The target is an ankyrin repeat domain-containing protein from Acinetobacter, and the sequence used here may be just one domain of it.

Target sequence: MHDASAHGRPILLEYLVNKGADINERGGVLGGNALNEAVKNQHIDIINYLLDLNIEMIIEEPEYNPLFTAIYVGNLTIVKILIFRGIDYKISYTGDYMNNMDAEAFALERREKQIASYLNSLKHKD

The starting design, a 79-residue minibinder: SSSYLDPEDEKLAEKLADEFADEIIEKYGNQKIKPKTLRKIIKPLLKKRGIPEEKFMGYQFFMVPLLGELLEKKRKERQ

A model of the two together, with the target as the first chain:
Amino acid sequence: MHDASAHGRPILLEYLVNKGADINERGGVLGGNALNEAVKNQHIDIINYLLDLNIEMIIEEPEYNPLFTAIYVGNLTIVKILIFRGIDYKISYTGDYMNNMDAEAFALERREKQIASYLNSLKHKD
Amino acid sequence: SSSYLDPEDEKLAEKLADEFADEIIEKYGNQKIKPKTLRKIIKPLLKKRGIPEEKFMGYQFFMVPLLGELLEKKRKERQ
Repeated sequence: MHDASAHGRPILLEYLVNKGADINERGGVLGGNALNEAVKNQHIDIINYLLDLNIEMIIEEPEYNPLFTAIYVGNLTIVKILIFRGIDYKISYTGDYMNNMDAEAFALERREKQIASYLNSLKHKD
Repeated sequence: SSSYLDPEDEKLAEKLADEFADEIIEKYGNQKIKPKTLRKIIKPLLKKRGIPEEKFMGYQFFMVPLLGELLEKKRKERQ
């Protein structure tokens, strides 16, 4: 699952799913899933395929949150896809290296002004 | 200050992740280490290597998933 998603191999990925592979399997590395790999490598077709299969959008840890990964790679299109698909963009992290860090704040730290502006606009639409 | 990582930072982070994985296995063996614990381990190691504190967020965000991969790979190689 992870390798197929990371390398943009939609035919192999579909084959593994049809063979009964667990789409929510966390990688052999502490907890990322195939969605995280697809976002990290910006494979939009695979992102949409996995979301159509209702893959988990991990939010427990910032490093495996696909919205934060999309902000890290600077891809506004993927940010919009994830938000349209219902990811919680208001969650914030406080820990050893983040202090009250939501997606907008992370975008500002990443110098992603366009993404930060988009996220800010969502908060003020009420 | 900015946590932005340029390509040279990412290359250094990959090299450091490999070295930190070896150090972690030496100290903790085959123990499973959660992301929260990895963050606590990485911070002083970054400081020792002279990484500017304003870049710690970028280094840790980049390195936590990579360290997870490296720890699993290196543990298998030691069997």

The site spans helices and loops of the target. The helices present aromatic Phe68, Tyr72 and Phe106, along with charged Glu37, Lys40, Glu109 and Arg110. The loops add Gly27 to Leu30, an acidic stretch from Glu61 to Tyr64, a patch around Tyr97, and Arg111. Every structure and effect on binding described here is computed, not measured. Each variant is built on the best design so far, the template, and all edits are to the binder.

The predicted effect of R39Y on affinity is severely detrimental. In the template, Arg39 on helix 2 forms salt bridges with the target's Glu61 and Glu63 and lies against Asp96 and Tyr97. With tyrosine, no reliable binding mode emerges, plausibly because a neutral ring cannot complement that acidic loop.

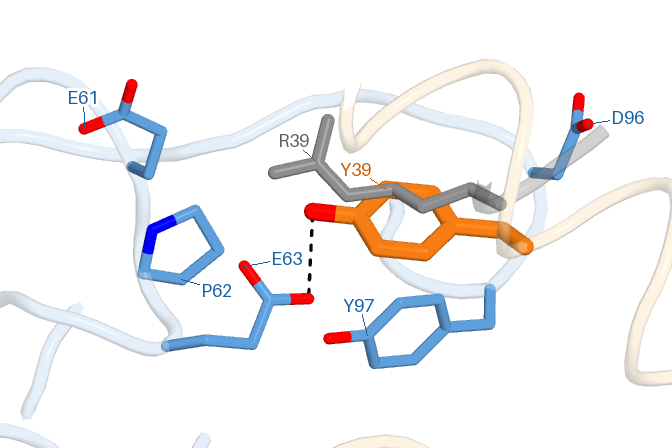
R39Y beside target Glu61, Glu63, Asp96 and Tyr97, with the old side chain gray, the new one orange and target residues blue. These views use one predicted model apiece and draw its polar contacts as dashes; the description keeps to bonds found in a majority of the models.

The M57F/F61H form is predicted to perform far worse than the template. On helix 3, Met57 normally meets the target's Tyr97, Met98, Met101, Phe106 and Glu109, while Phe61 sits among its Pro62, Glu63, Phe68, Tyr72 and Phe106. The variant cannot be placed with confidence, and either the rigid ring at 57 or the more polar one at 61 could be responsible.

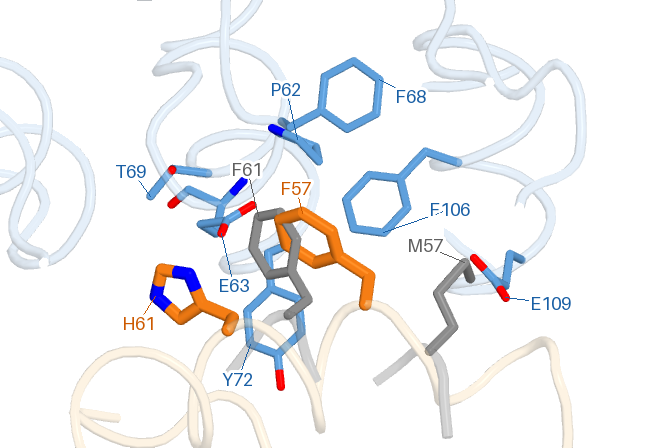
M57F/F61H with target Phe68, Tyr72, Phe106 and their neighbors.

With G58F, the binder's predicted affinity rises sharply. Gly58 on helix 3 makes no lasting contact, whereas phenylalanine reaches the target's Tyr72, Phe106, Glu109 and Arg110, probably covering surface that glycine leaves bare. Binder Glu10 also gains a salt bridge to target Arg110, although Ser2 loses its hydrogen bond to the target backbone at Glu109. This variant becomes the template.

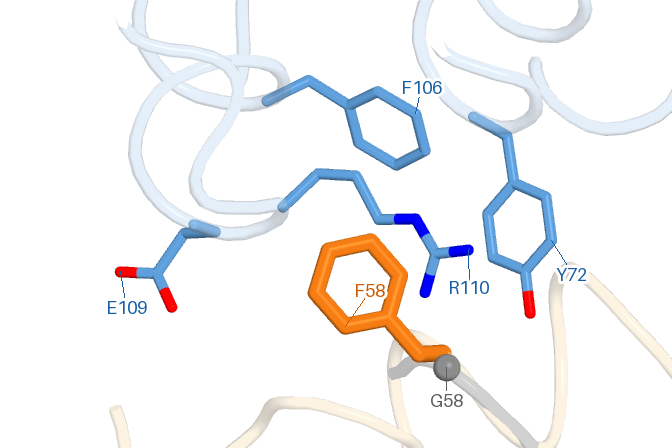
G58F with target Tyr72, Phe106, Glu109 and Arg110.

The expected effect of P35V/F62V on affinity is beneficial. Val35 on helix 2 keeps proline's contact with target Glu61 and adds Leu30, while Val62 on helix 3 rests on target Tyr72 as phenylalanine does. The added hydrophobic contact may help, but the edits are not tested apart. Both are carried forward.

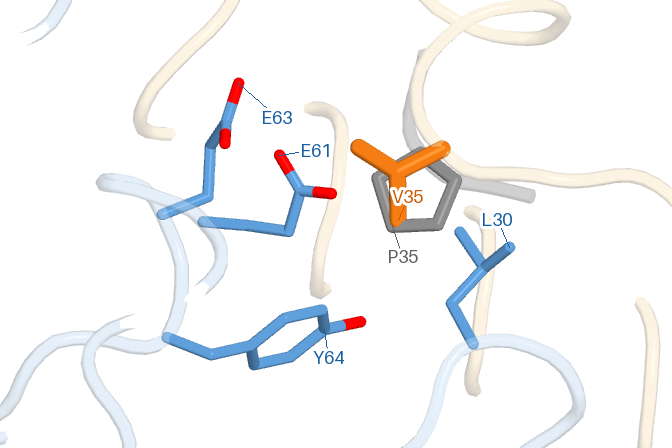
P35V with target Leu30, Glu61, Glu63 and Tyr64.

Against the target, the Y4W/E10D/K34W/E72Y form is modelled as far weaker than the template. Binder positions 4, 34 and 72 keep much the same contacts. The shorter Asp10 on helix 1 still hydrogen-bonds to target Tyr72 but loses the salt bridge to Arg110, and binder Met57 and Gln60 come away from target Phe106 and Tyr97, respectively. The missing bridge is a reasonable suspect, though the cause is not isolated.

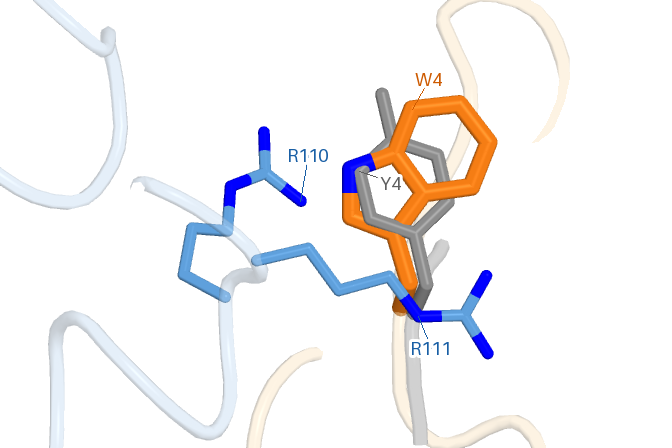
Y4W with target Arg110 and Arg111.

When the binder takes V62L/E72R, its computed affinity holds steady, and the template stays. Leucine takes over valine's contact with target Tyr72. Farther along helix 3, Arg72 only grazes target Gly27 and Gly28, where glutamate rests against Gly28. Binder Glu69 is no longer close to the like charge of target Glu37, a relief perhaps offset by contacts lost at binder Ser3 and Val35.

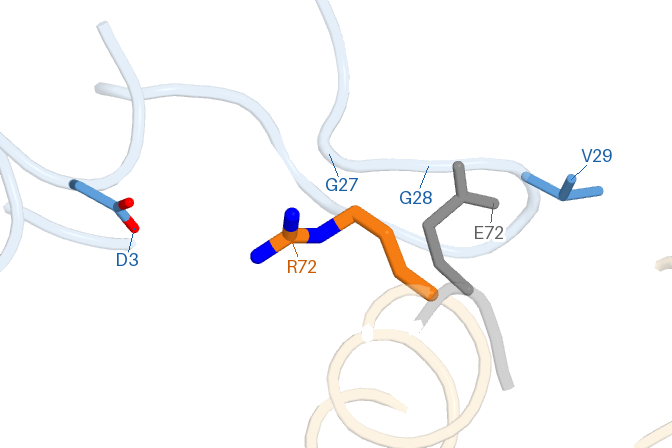
E72R with target Asp3, Gly27, Gly28 and Val29.

For Y4I/L5M/V64A/L71Y, the predicted effect on affinity is strongly detrimental. In the binder's N-terminal loop, Tyr4 lies against target Arg110 and Arg111, but isoleucine hardly reaches the surface. Met5 remains peripheral, Ala64 keeps target Glu63 but loses Tyr64, and Tyr71 finds no stable partner. Binder Ser3 and Glu10 also lose their polar links to target Edge residues Glu109 and Arg110, so a loosened N-terminal region may outweigh the new contacts on helix 2.

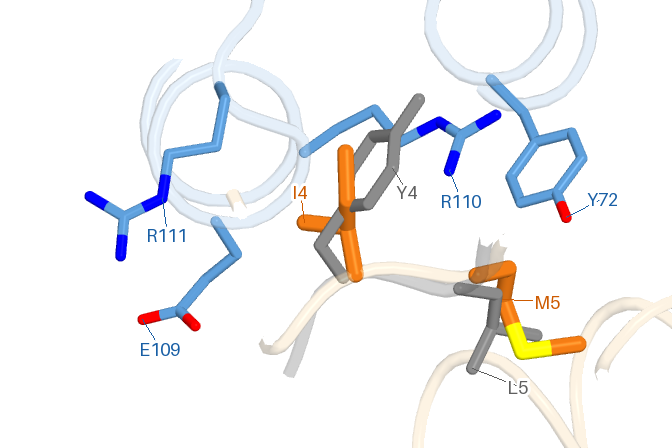
Y4I/L5M with target Tyr72, Glu109, Arg110 and Arg111.

The F61L form is expected to bind far worse than the template. The binder's Phe61 is surrounded by target Pro62, Glu63, Phe68, Thr69, Tyr72 and Phe106, and leucine yields no convincing complex. Hydrophobicity alone seems insufficient for a pocket that suits a broad, flat ring.

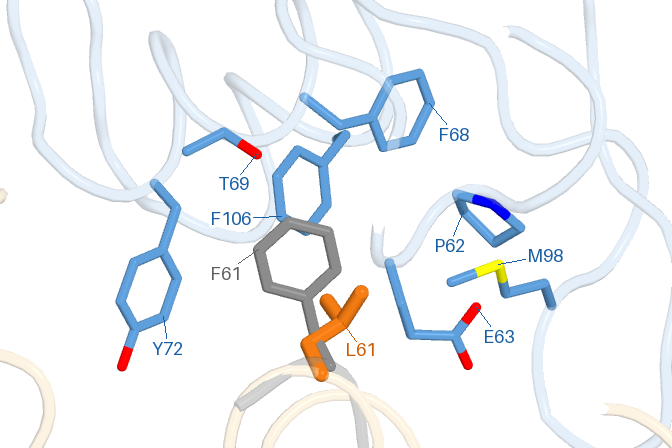
F61L with target Pro62, Phe68, Thr69, Tyr72 and Phe106.

Modified by L38M/V62L/E69K/E72R, the binder gains predicted affinity. Met38 on helix 2 retains the contact with target Leu30, Leu62 retains target Tyr72, and Arg72 settles against target Gly27. On helix 3, Lys69 turns a repulsion with target Glu37 into a salt bridge, albeit near the target's Lys40. Since V62L/E72R alone changes little, the gain probably involves L38M, E69K or both. All four edits enter the template.

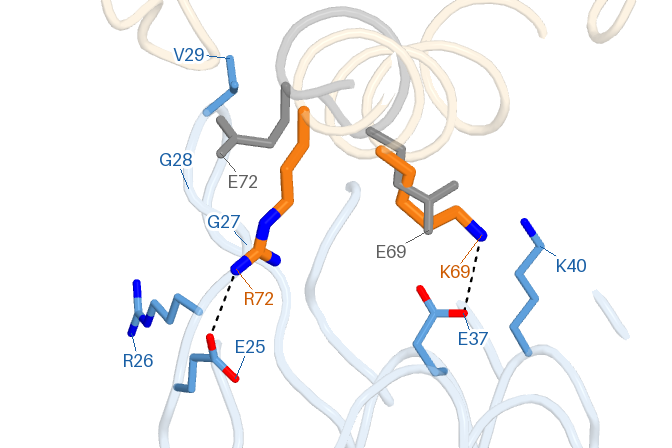
E69K/E72R with target Gly27, Gly28, Glu37 and Lys40.

The computed effect of E10K on affinity is heavily detrimental. The binder's Glu10 leans on target Tyr72, hydrogen-bonds to it and pairs with Arg110. Lysine keeps none of this, and the backbone of binder Leu5 also loses its hydrogen bond to Arg110. That arginine presumably repels the reversed charge.

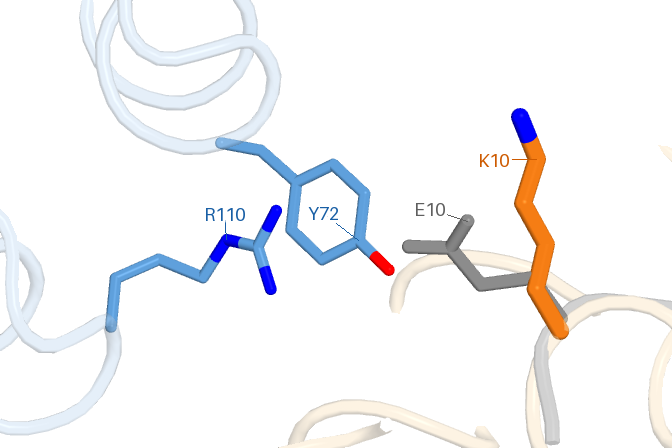
E10K with target Tyr72 and Arg110.

Against the target, the F58I/V64N form is predicted to fare much worse than the template. Ile58 still meets target Tyr72, Phe106 and Arg110 but misses Glu109, while Asn64 adds a hydrogen bond to target Glu63. The binder's Ser2, Ser3 and Leu5 all lose hydrogen bonds. Removing the ring may unsettle that loop, though a cost from asparagine cannot be excluded.

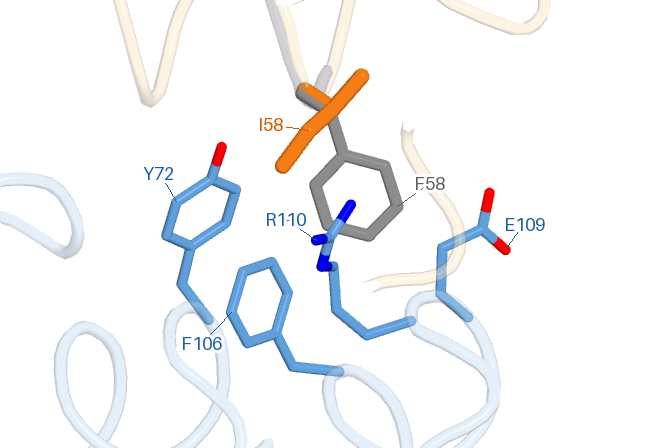
F58I with target Tyr72, Phe106, Glu109 and Arg110.

With V64L, modelled affinity holds level. Leucine on helix 3 touches target Glu63 just as valine does, and binder Val35 regains target Leu30. The extra bulk appears to offer little, and the template keeps valine.

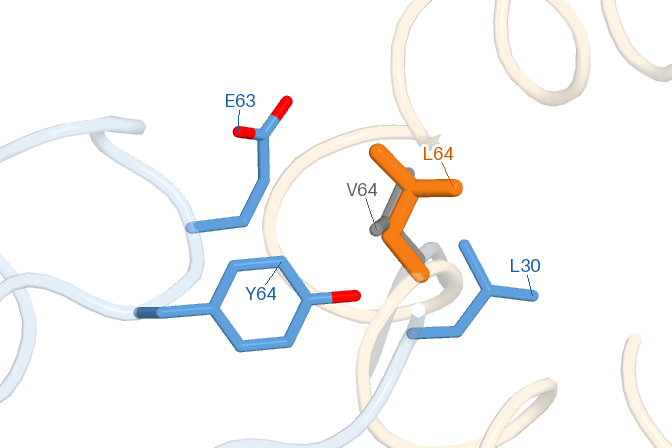
V64L with target Leu30, Glu63 and Tyr64.

From S2Q/F56Y, essentially no effect on affinity is expected. Gln2 gives up serine's hydrogen bond to target Arg111, but binder Ser1 now bonds to target Glu109 and Arg111, perhaps compensating. Either ring at position 56 on helix 3 lies against target Tyr97. Neither edit is kept.

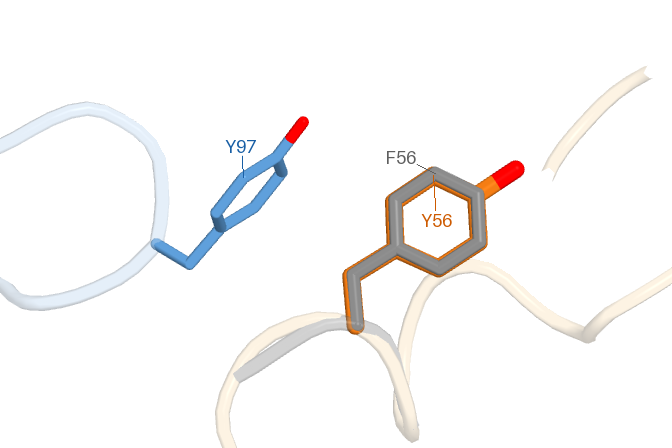
F56Y with target Tyr97.

The K69L form is predicted to perform on a par with the template, which keeps lysine. Leucine only brushes target Gly27, Gly28 and Glu37, giving up both the salt bridge to Glu37 and the repulsion from Lys40. These may cancel, suggesting that a positive charge is optional here.

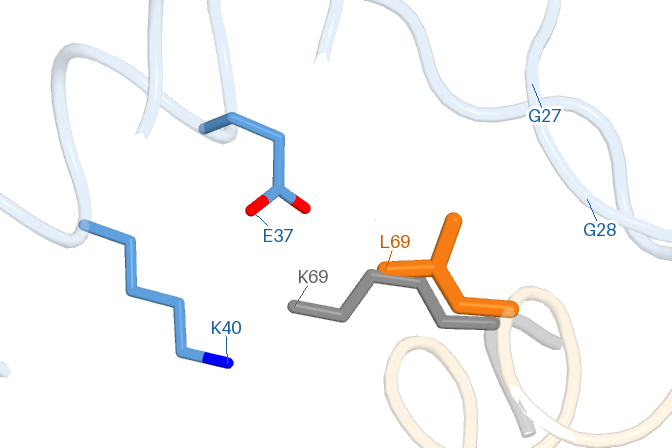
K69L with target Gly27, Gly28, Glu37 and Lys40.

When V35N/L62K is introduced, predicted affinity falls. Asn35 keeps target Glu61 but loses Tyr64, and Lys62 scarcely reaches target Tyr72, on which leucine sits. Both edits trade nonpolar packing for a polar group, so either could account for the decline.

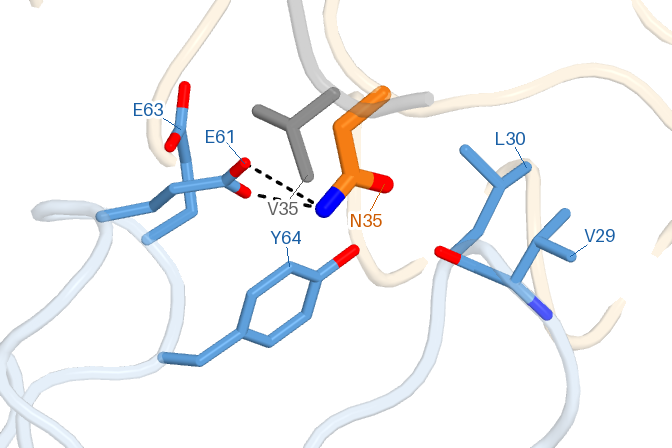
V35N with target Leu30, Glu61 and Tyr64.

The modelled effect of F58L/R75G on affinity is sharply detrimental. Leu58 holds target Phe106 and Arg110 but loses Tyr72 and Glu109, while Gly75 removes only a glancing contact with target Val29. Binder Leu5, Glu10 and Arg39 also lose interactions. As with isoleucine, the missing ring at 58 is the likely cause, although glycine could also destabilize helix 3.

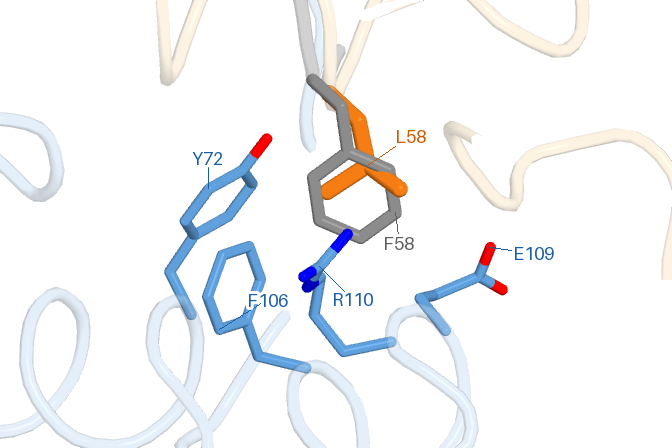
F58L with target Tyr72, Phe106, Glu109 and Arg110.

The F61N form is predicted to perform far worse than the template, and no dependable arrangement of the complex emerges. A small polar amide is presumably a poor substitute for a ring enclosed by the target's Phe68, Tyr72 and Phe106.

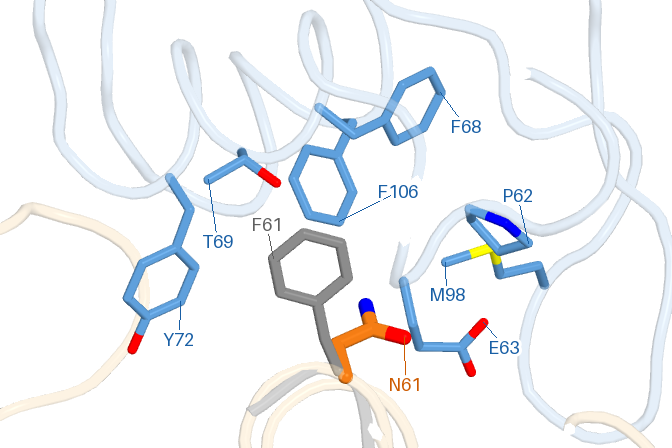
F61N laid onto the template's pose, with target Pro62, Phe68, Tyr72 and Phe106.

The best design overall carries P35V/L38M/G58F/F62L/E69K/E72R. It is predicted to bind far better than the starting design, with a confidently modelled interface.

Its sequence: SSSYLDPEDEKLAEKLADEFADEIIEKYGNQKIKVKTMRKIIKPLLKKRGIPEEKFMFYQFLMVPLLGKLLRKKRKERQ

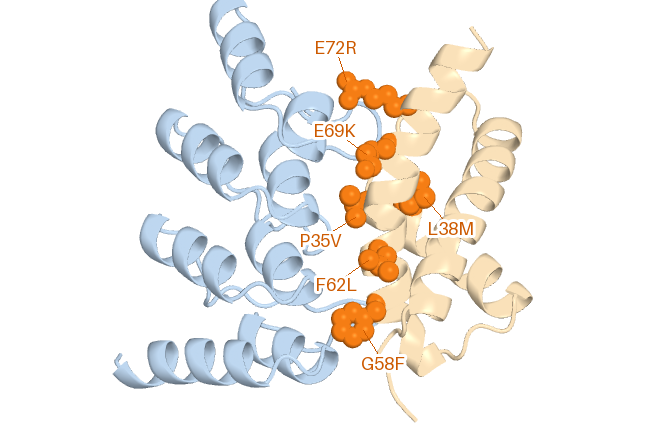
The whole final complex, with the target pale blue, the binder pale orange and side chains that differ from the start as orange spheres.

Above all, the predictions favor phenylalanine at binder positions 58 and 61, set against the target's aromatic surface around Tyr72 and Phe106. Around that core they favor complementary charges: binder Glu10 for target Arg110 and the Tyr72 hydroxyl, and binder Arg39 for target Glu61 and Glu63. On weaker evidence from combined edits, they favor nonpolar side chains at binder positions 35, 38 and 62, lysine or leucine over glutamate at 69, and an N-terminal loop that stays against target Glu109 to Arg111. Binder positions 2, 56 and 64 tolerate some conservative change. The things to avoid are smaller or polar replacements for the core rings, loss of the acid at 10 or the arginine at 39, and probably polar groups at 35 and 62 together.